User: A lone cysteine sits in an acidic loop at this site on a lipocalin-like domain-containing protein from Prevotellaceae. How does the starting minibinder engage the site?

Target: MKKIVYIVLAVIFIISCSKGRDVKQLIAGDSCQYWYVLTPDSEGKTKYYYYFNRSGKWIALEESYRDQKIRLPEMDDVICEPTWMLRNDTVISMGGLDRSLEIVNDTFLIITTDKYHWTDTLYKVTNPHLLKKLQEVKIP

Starting binder: DEEKEKAIEKIERLLDRAIERYGPEDAKPLKEFKEDIIEYLKNSDVDPRPFFFSVVQFIRRVRDDR

This is the structural model for those sequences.
Amino acid sequence: MKKIVYIVLAVIFIISCSKGRDVKQLIAGDSCQYWYVLTPDSEGKTKYYYYFNRSGKWIALEESYRDQKIRLPEMDDVICEPTWMLRNDTVISMGGLDRSLEIVNDTFLIITTDKYHWTDTLYKVTNPHLLKKLQEVKIP
Amino acid sequence: DEEKEKAIEKIERLLDRAIERYGPEDAKPLKEFKEDIIEYLKNSDVDPRPFFFSVVQFIRRVRDDR
């Protein structure tokens, strides 16, 4: 009898602790965060990284396979700041498009732009050398 | 309004330049995307300006698929 009560209380406690996940903190960290973006057709070509910050800025950075330098995308006619926001824990708006967000774990996200059948797998960038390289790019 | 039409024109011009650069066979996904996004922006109350970066992203994805 008492063991069943302890099991039930433990389950309730675990459920309560898993509530209140801060998805914005997961995506943007304390101020900003970088994610390596894997697309189905990116094999051996340009590498992509998403920058997210807590003020709602999103930038897709490119690493050239030719010189390994990371750059902002070429934008001759920039007309606004790139933005992101959460509609809820499963919908993220990025560049005006609502996208499905799946949190696999703290370092692994799947973002699907359902309308255009686009799936991105995002891996949190934690490598210090890569982070330094990314951080050298001035975000506008 | 005037600002909305200007932003839509810039997005349309961006897509047109990419379509011309890629050629008719490779640009098929861009042409389909252009028709869809321009119609959406013209027929809704949404601010078109944030879409600039989604358009840039899509152009780059079509480039990488070539």

Expert: Mainly through its third helix, which lies against the target's strands and the loop carrying Cys80. Helix 1 also meets that loop, while helix 2 reaches target Lys115 and Tyr116. All structures and binding effects here are computed predictions, not experimental measurements.

User: What do Pro50Asn and Phe52Ala do in the binder's third helix?

Expert: Predicted binding is greatly improved, and this variant becomes the template. Pro50 only grazes the target, whereas Asn50 hydrogen-bonds to target Thr83, including its backbone. Phe52 lies against target Asp77, Val78 and Ile79, while Ala52 just brushes that loop. The binder shifts, and its Arg17 gains a salt bridge to target Asp76. Removing the ring may allow better seating, though the two mutations are not separated here.

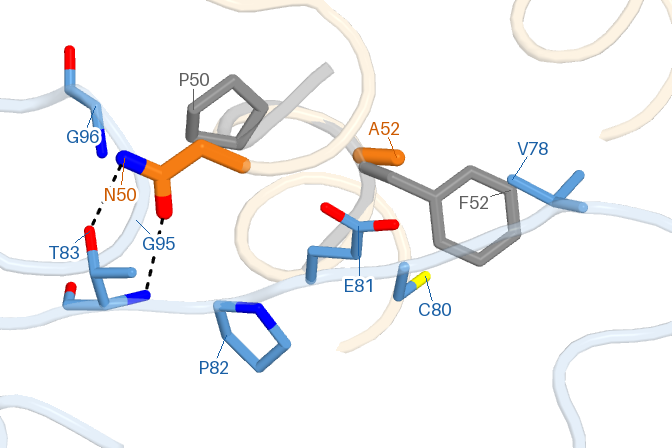
Pro50Asn and Phe52Ala near target Val78, Cys80 and Thr83, with old side chains gray, new ones orange and target residues blue. Only one of the repeated predictions is pictured each time, with dashes for its possible hydrogen bonds; the description keeps to bonds found in a majority of the models.

User: What about Leu14Gln with Val46His?

Expert: Predicted affinity decreases sharply. Leu14, on helix 1, rests against target Asp76 and Val78, and glutamine keeps only Val78. In a binder loop, His46 has less contact with target Gly96 than valine does. Losing nonpolar packing at either position could be responsible.

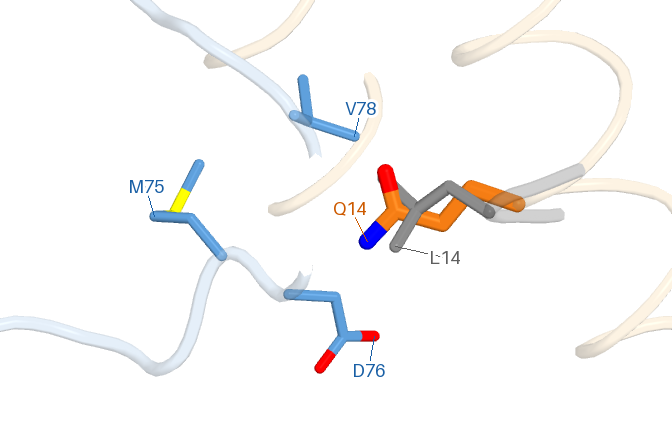
Leu14Gln beside target Met75, Asp76 and Val78.

User: And Ser54Leu with Asp64Tyr, both on helix 3?

Expert: The pair is predicted to impair binding. Ser54 hydrogen-bonds to the target's Gly95 backbone and Arg99; leucine trades those bonds for contact with Trp58, Leu97 and Trp118. Binder position 64 leaves target Lys45 for Thr39 and Tyr48. The added packing may not repay the lost hydrogen bonds.

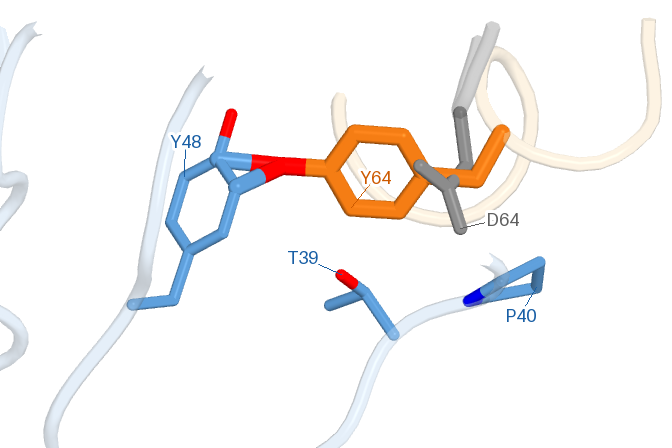
Asp64Tyr near target Thr39 and Tyr48, with the old binder laid onto the new pose.

User: How does Ala52Met with Arg61Thr fare?

Expert: Predicted binding is strongly reduced. No reliable bound arrangement emerges, so the new contacts are unknown. In the template, Arg61 of helix 3 forms a salt bridge with target Asp120 and a hydrogen bond with Tyr50. Threonine is short and uncharged, and methionine restores bulk at 52, so either could be at fault.

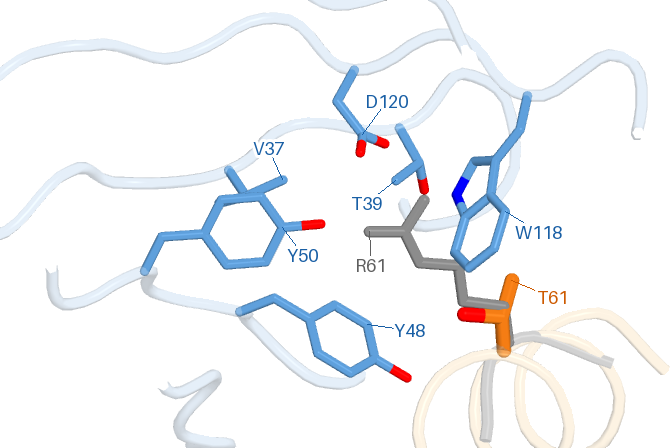
Arg61Thr near target Tyr50, Trp118 and Asp120, with the variant laid onto the template's pose.

User: On helix 2, what comes of Asp36Glu and Ile37Tyr?

Expert: Predicted binding is essentially unchanged, so the template stays. Glu36 keeps the salt bridge to target Lys115 but loses the hydrogen bond to Tyr116. Tyr37 settles against target Leu97 and Tyr116, where isoleucine makes little contact. Gains and losses may cancel.

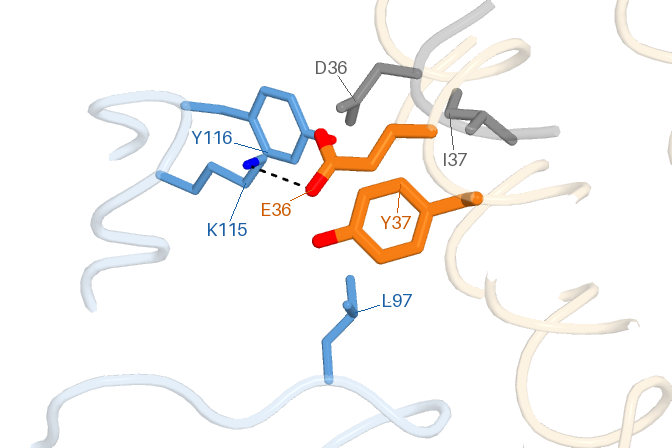
Asp36Glu and Ile37Tyr beside target Leu97, Lys115 and Tyr116.

User: What does Val56Tyr do on helix 3?

Expert: It leaves predicted affinity about the same and is not kept. Tyrosine retains valine's contacts with target Pro73 and Met75 and adds a hydrogen bond to Glu62, while binder Asp36 loses its bond to target Tyr116. There seems to be room for a ring, but no net benefit.

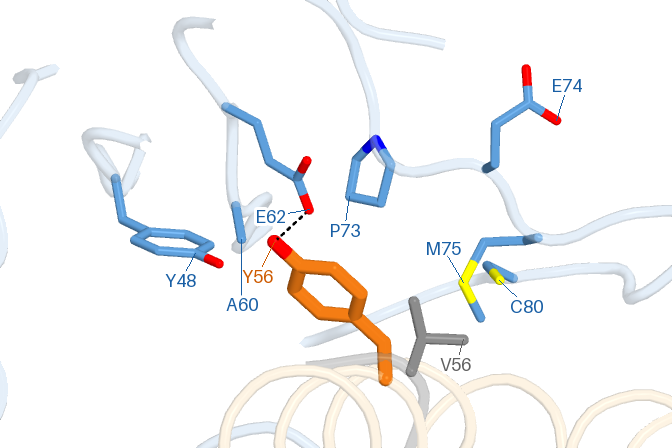
Val56Tyr near target Glu62, Pro73 and Met75.

User: And Asn50Gln?

Expert: Predicted affinity decreases steeply. Glutamine still hydrogen-bonds to target Thr83 and touches Gly95, but asparagine's bond to the Thr83 backbone is gone. One extra methylene probably carries the amide out of position.

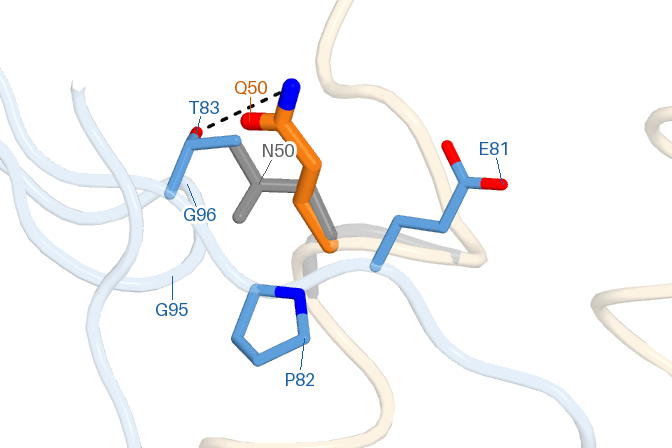
Asn50Gln beside target Thr83 and Gly95.

User: What happens with Arg60Tyr and Arg61Leu on helix 3?

Expert: Predicted binding is reduced. Tyr60 lies against target Tyr48 and Pro73, and Leu61 preserves contact with target Thr39 and Trp118. However, the arginines' salt bridges to target Glu62 and Asp120 disappear, suggesting that packing cannot fully replace charge pairing on these strands.

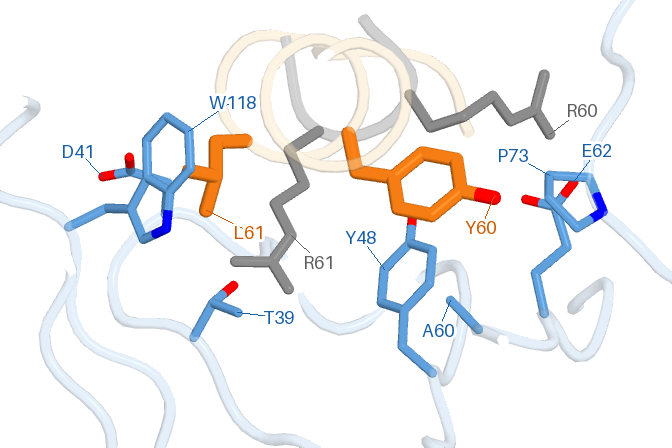
Arg60Tyr and Arg61Leu near target Tyr48, Glu62 and Trp118.

User: How about Phe53Trp, on the same helix?

Expert: This mutation is predicted to impair binding. Both rings touch the same largely nonpolar target pocket, which includes Trp58, Ile59, Ala60, Met75 and Pro82. The contacts do not explain the result, though the larger ring may fit less comfortably.

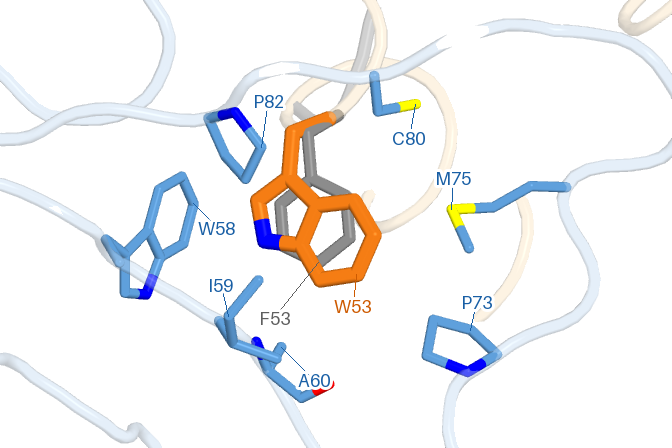
Phe53Trp among target Trp58, Ala60, Met75 and Pro82.

User: What does Arg61Ser do by itself?

Expert: Predicted binding is greatly reduced. Serine makes no lasting contact, giving up the target's Asp120 salt bridge, Tyr50 hydrogen bond and packing against Thr39 and Trp118. This isolates binder Arg61, whose length and charge both appear useful.

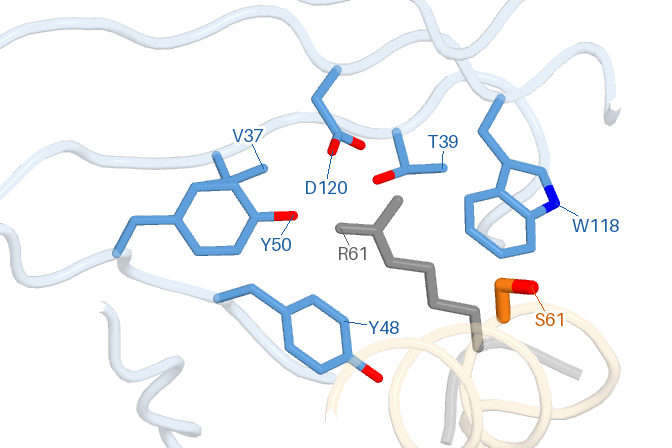
Arg61Ser near target Tyr50, Trp118 and Asp120.

User: And Phe51Met with Ala52Tyr?

Expert: There is a large decrease in predicted affinity. Met51 keeps phenylalanine's contact with target Leu97 and adds Gly96. Tyr52 presses against target Cys80, while helix 1 loses contacts with target Asp76, Asp77 and Val78. Bulk at 52 may push that loop away, although Met51 could contribute.

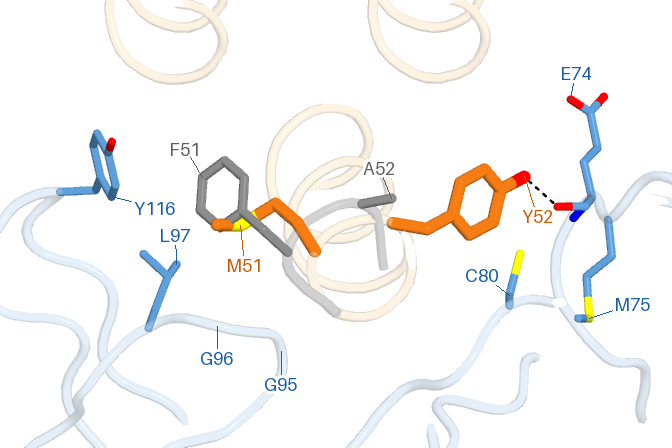
Phe51Met and Ala52Tyr near target Cys80, Gly96 and Leu97.

User: What about Ala52Val alone?

Expert: It is predicted to impair binding severely. Valine contacts target Met75, Val78 and Cys80, where alanine only skims the loop. More contact is not necessarily better: this position seems to have room for very little side chain.

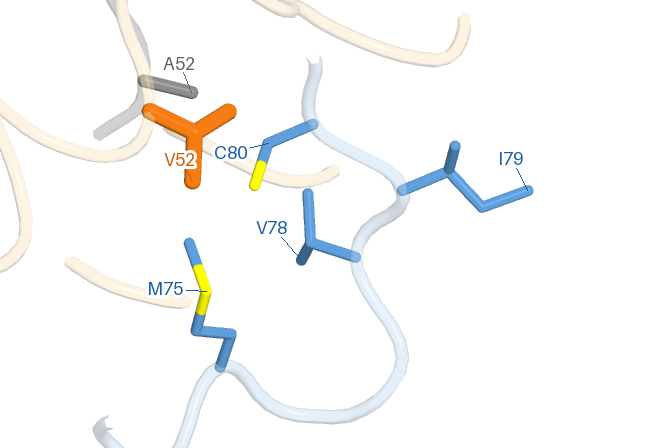
Ala52Val beside target Met75, Val78 and Cys80.

User: How do Lys10Arg and Phe58Ala fare?

Expert: Predicted binding is roughly unchanged, and neither is kept. On helix 1, Arg10 lies along target Asp77, Val78 and Ile79, a stretch lysine scarcely reaches, but binder Arg17 loses its salt bridge to Asp77. On helix 3, Ala58 still touches target Trp118. The ring may be dispensable, or the mutations may offset each other.

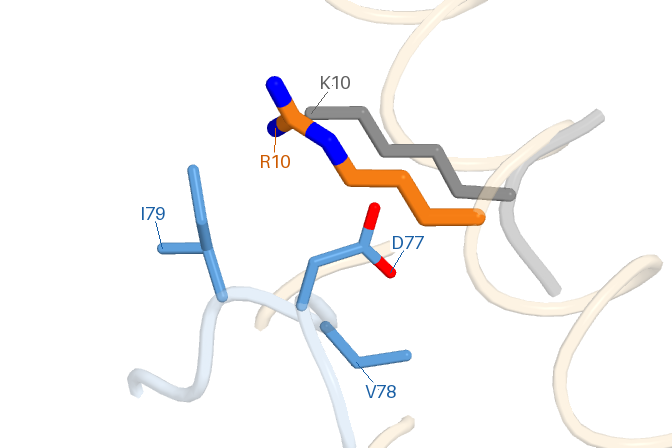
Lys10Arg near target Asp77, Val78 and Ile79.

User: And Phe53Leu?

Expert: Predicted affinity increases, making this variant the new template. Leucine keeps target Trp58, Ile59, Ala60 and Pro82 while releasing Pro73, Met75 and Cys80. Binder Ala52 now rests on target Cys80, and binder Lys10 on target Asp77 and Val78. Together with the tryptophan result, this suggests that a smaller nonpolar side chain lets the helix seat better.

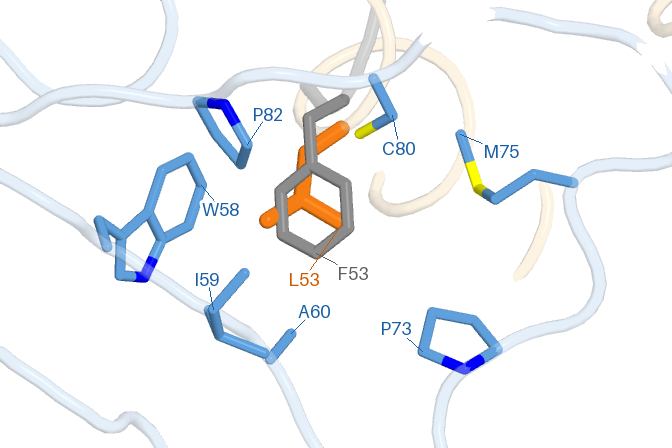
Phe53Leu among target Trp58, Ile59, Ala60 and Pro82.

User: What follows from Val46Gln with Ala52Leu?

Expert: Predicted binding is sharply reduced. Gln46 meets target Gly96 more fully than valine does, and Leu52 reaches beyond target Cys80 to Met75 and Val78. Helix 1 loses contacts, including the salt bridge from its Arg13 to target Asp77. Crowding at 52 would fit the earlier variants, though Gln46 may share the blame.

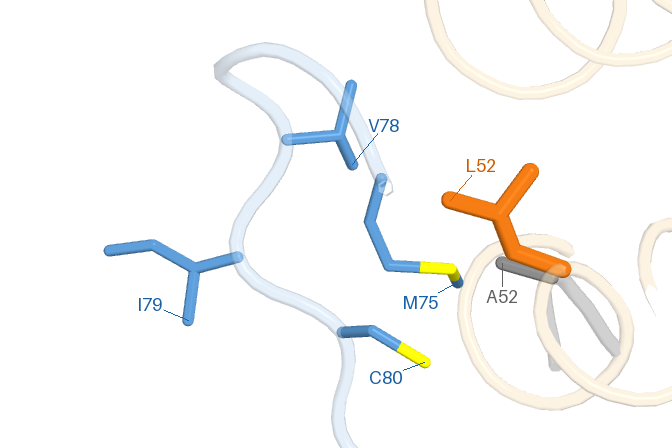
Ala52Leu beside target Met75, Val78 and Cys80.

User: What does Arg63Pro do?

Expert: Predicted affinity decreases. Near the end of helix 3, Arg63 hydrogen-bonds to target Thr46 and Tyr48, whereas proline finds no stable partner. Binder Arg60 and Asp64 also lose interactions with target Tyr48, perhaps because proline distorts the helix.

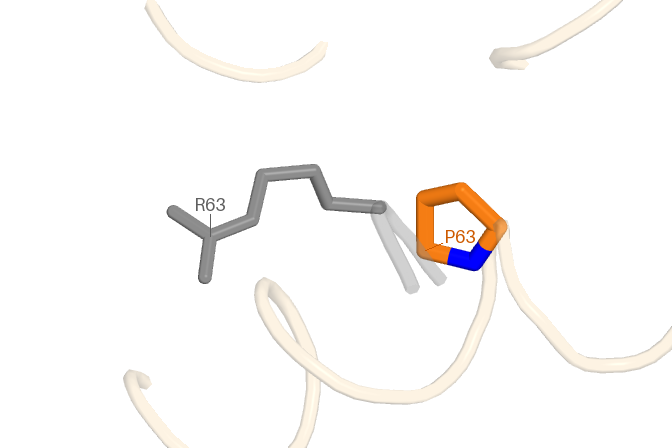
Arg63Pro, with the old binder laid onto the new pose.

User: Which design is best overall?

Expert: The template carrying Pro50Asn, Phe52Ala and Phe53Leu. Its predicted binding is greatly improved over the start, and its interface is modelled with confidence.

Final binder: DEEKEKAIEKIERLLDRAIERYGPEDAKPLKEFKEDIIEYLKNSDVDPRNFALSVVQFIRRVRDDR

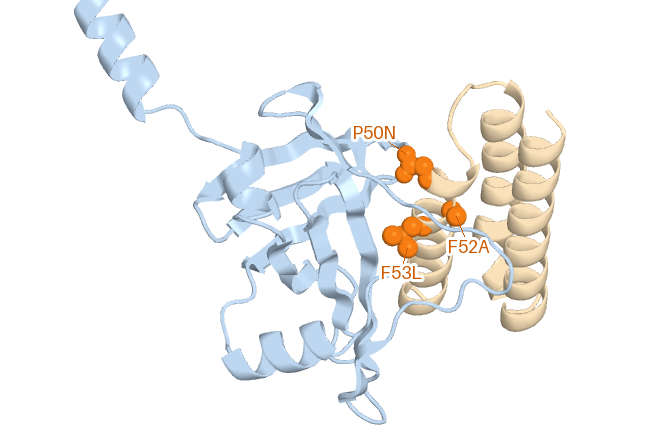
The final complex, with the target pale blue, the binder pale orange and side chains that differ from the start as orange spheres.

User: So what does this target want from a binder?

Expert: The predictions favor a closely seated third helix: asparagine at 50 to bond with target Thr83, tiny alanine at 52 against the Cys80 loop, and leucine rather than an aromatic ring at 53. They also favor arginine at 61, reaching target Trp118 and Asp120, and at 63, bonding to target Thr46 and Tyr48. Paired mutations give less certain support to the binder's nonpolar Leu14, small polar Ser54 and positive Arg60. Binder positions 10, 36, 37, 56 and 58 appear more tolerant. The changes to avoid are added bulk at 52 or 53, a longer amide at 50, proline at 63, and loss of the arginines facing the target's acidic strand residues.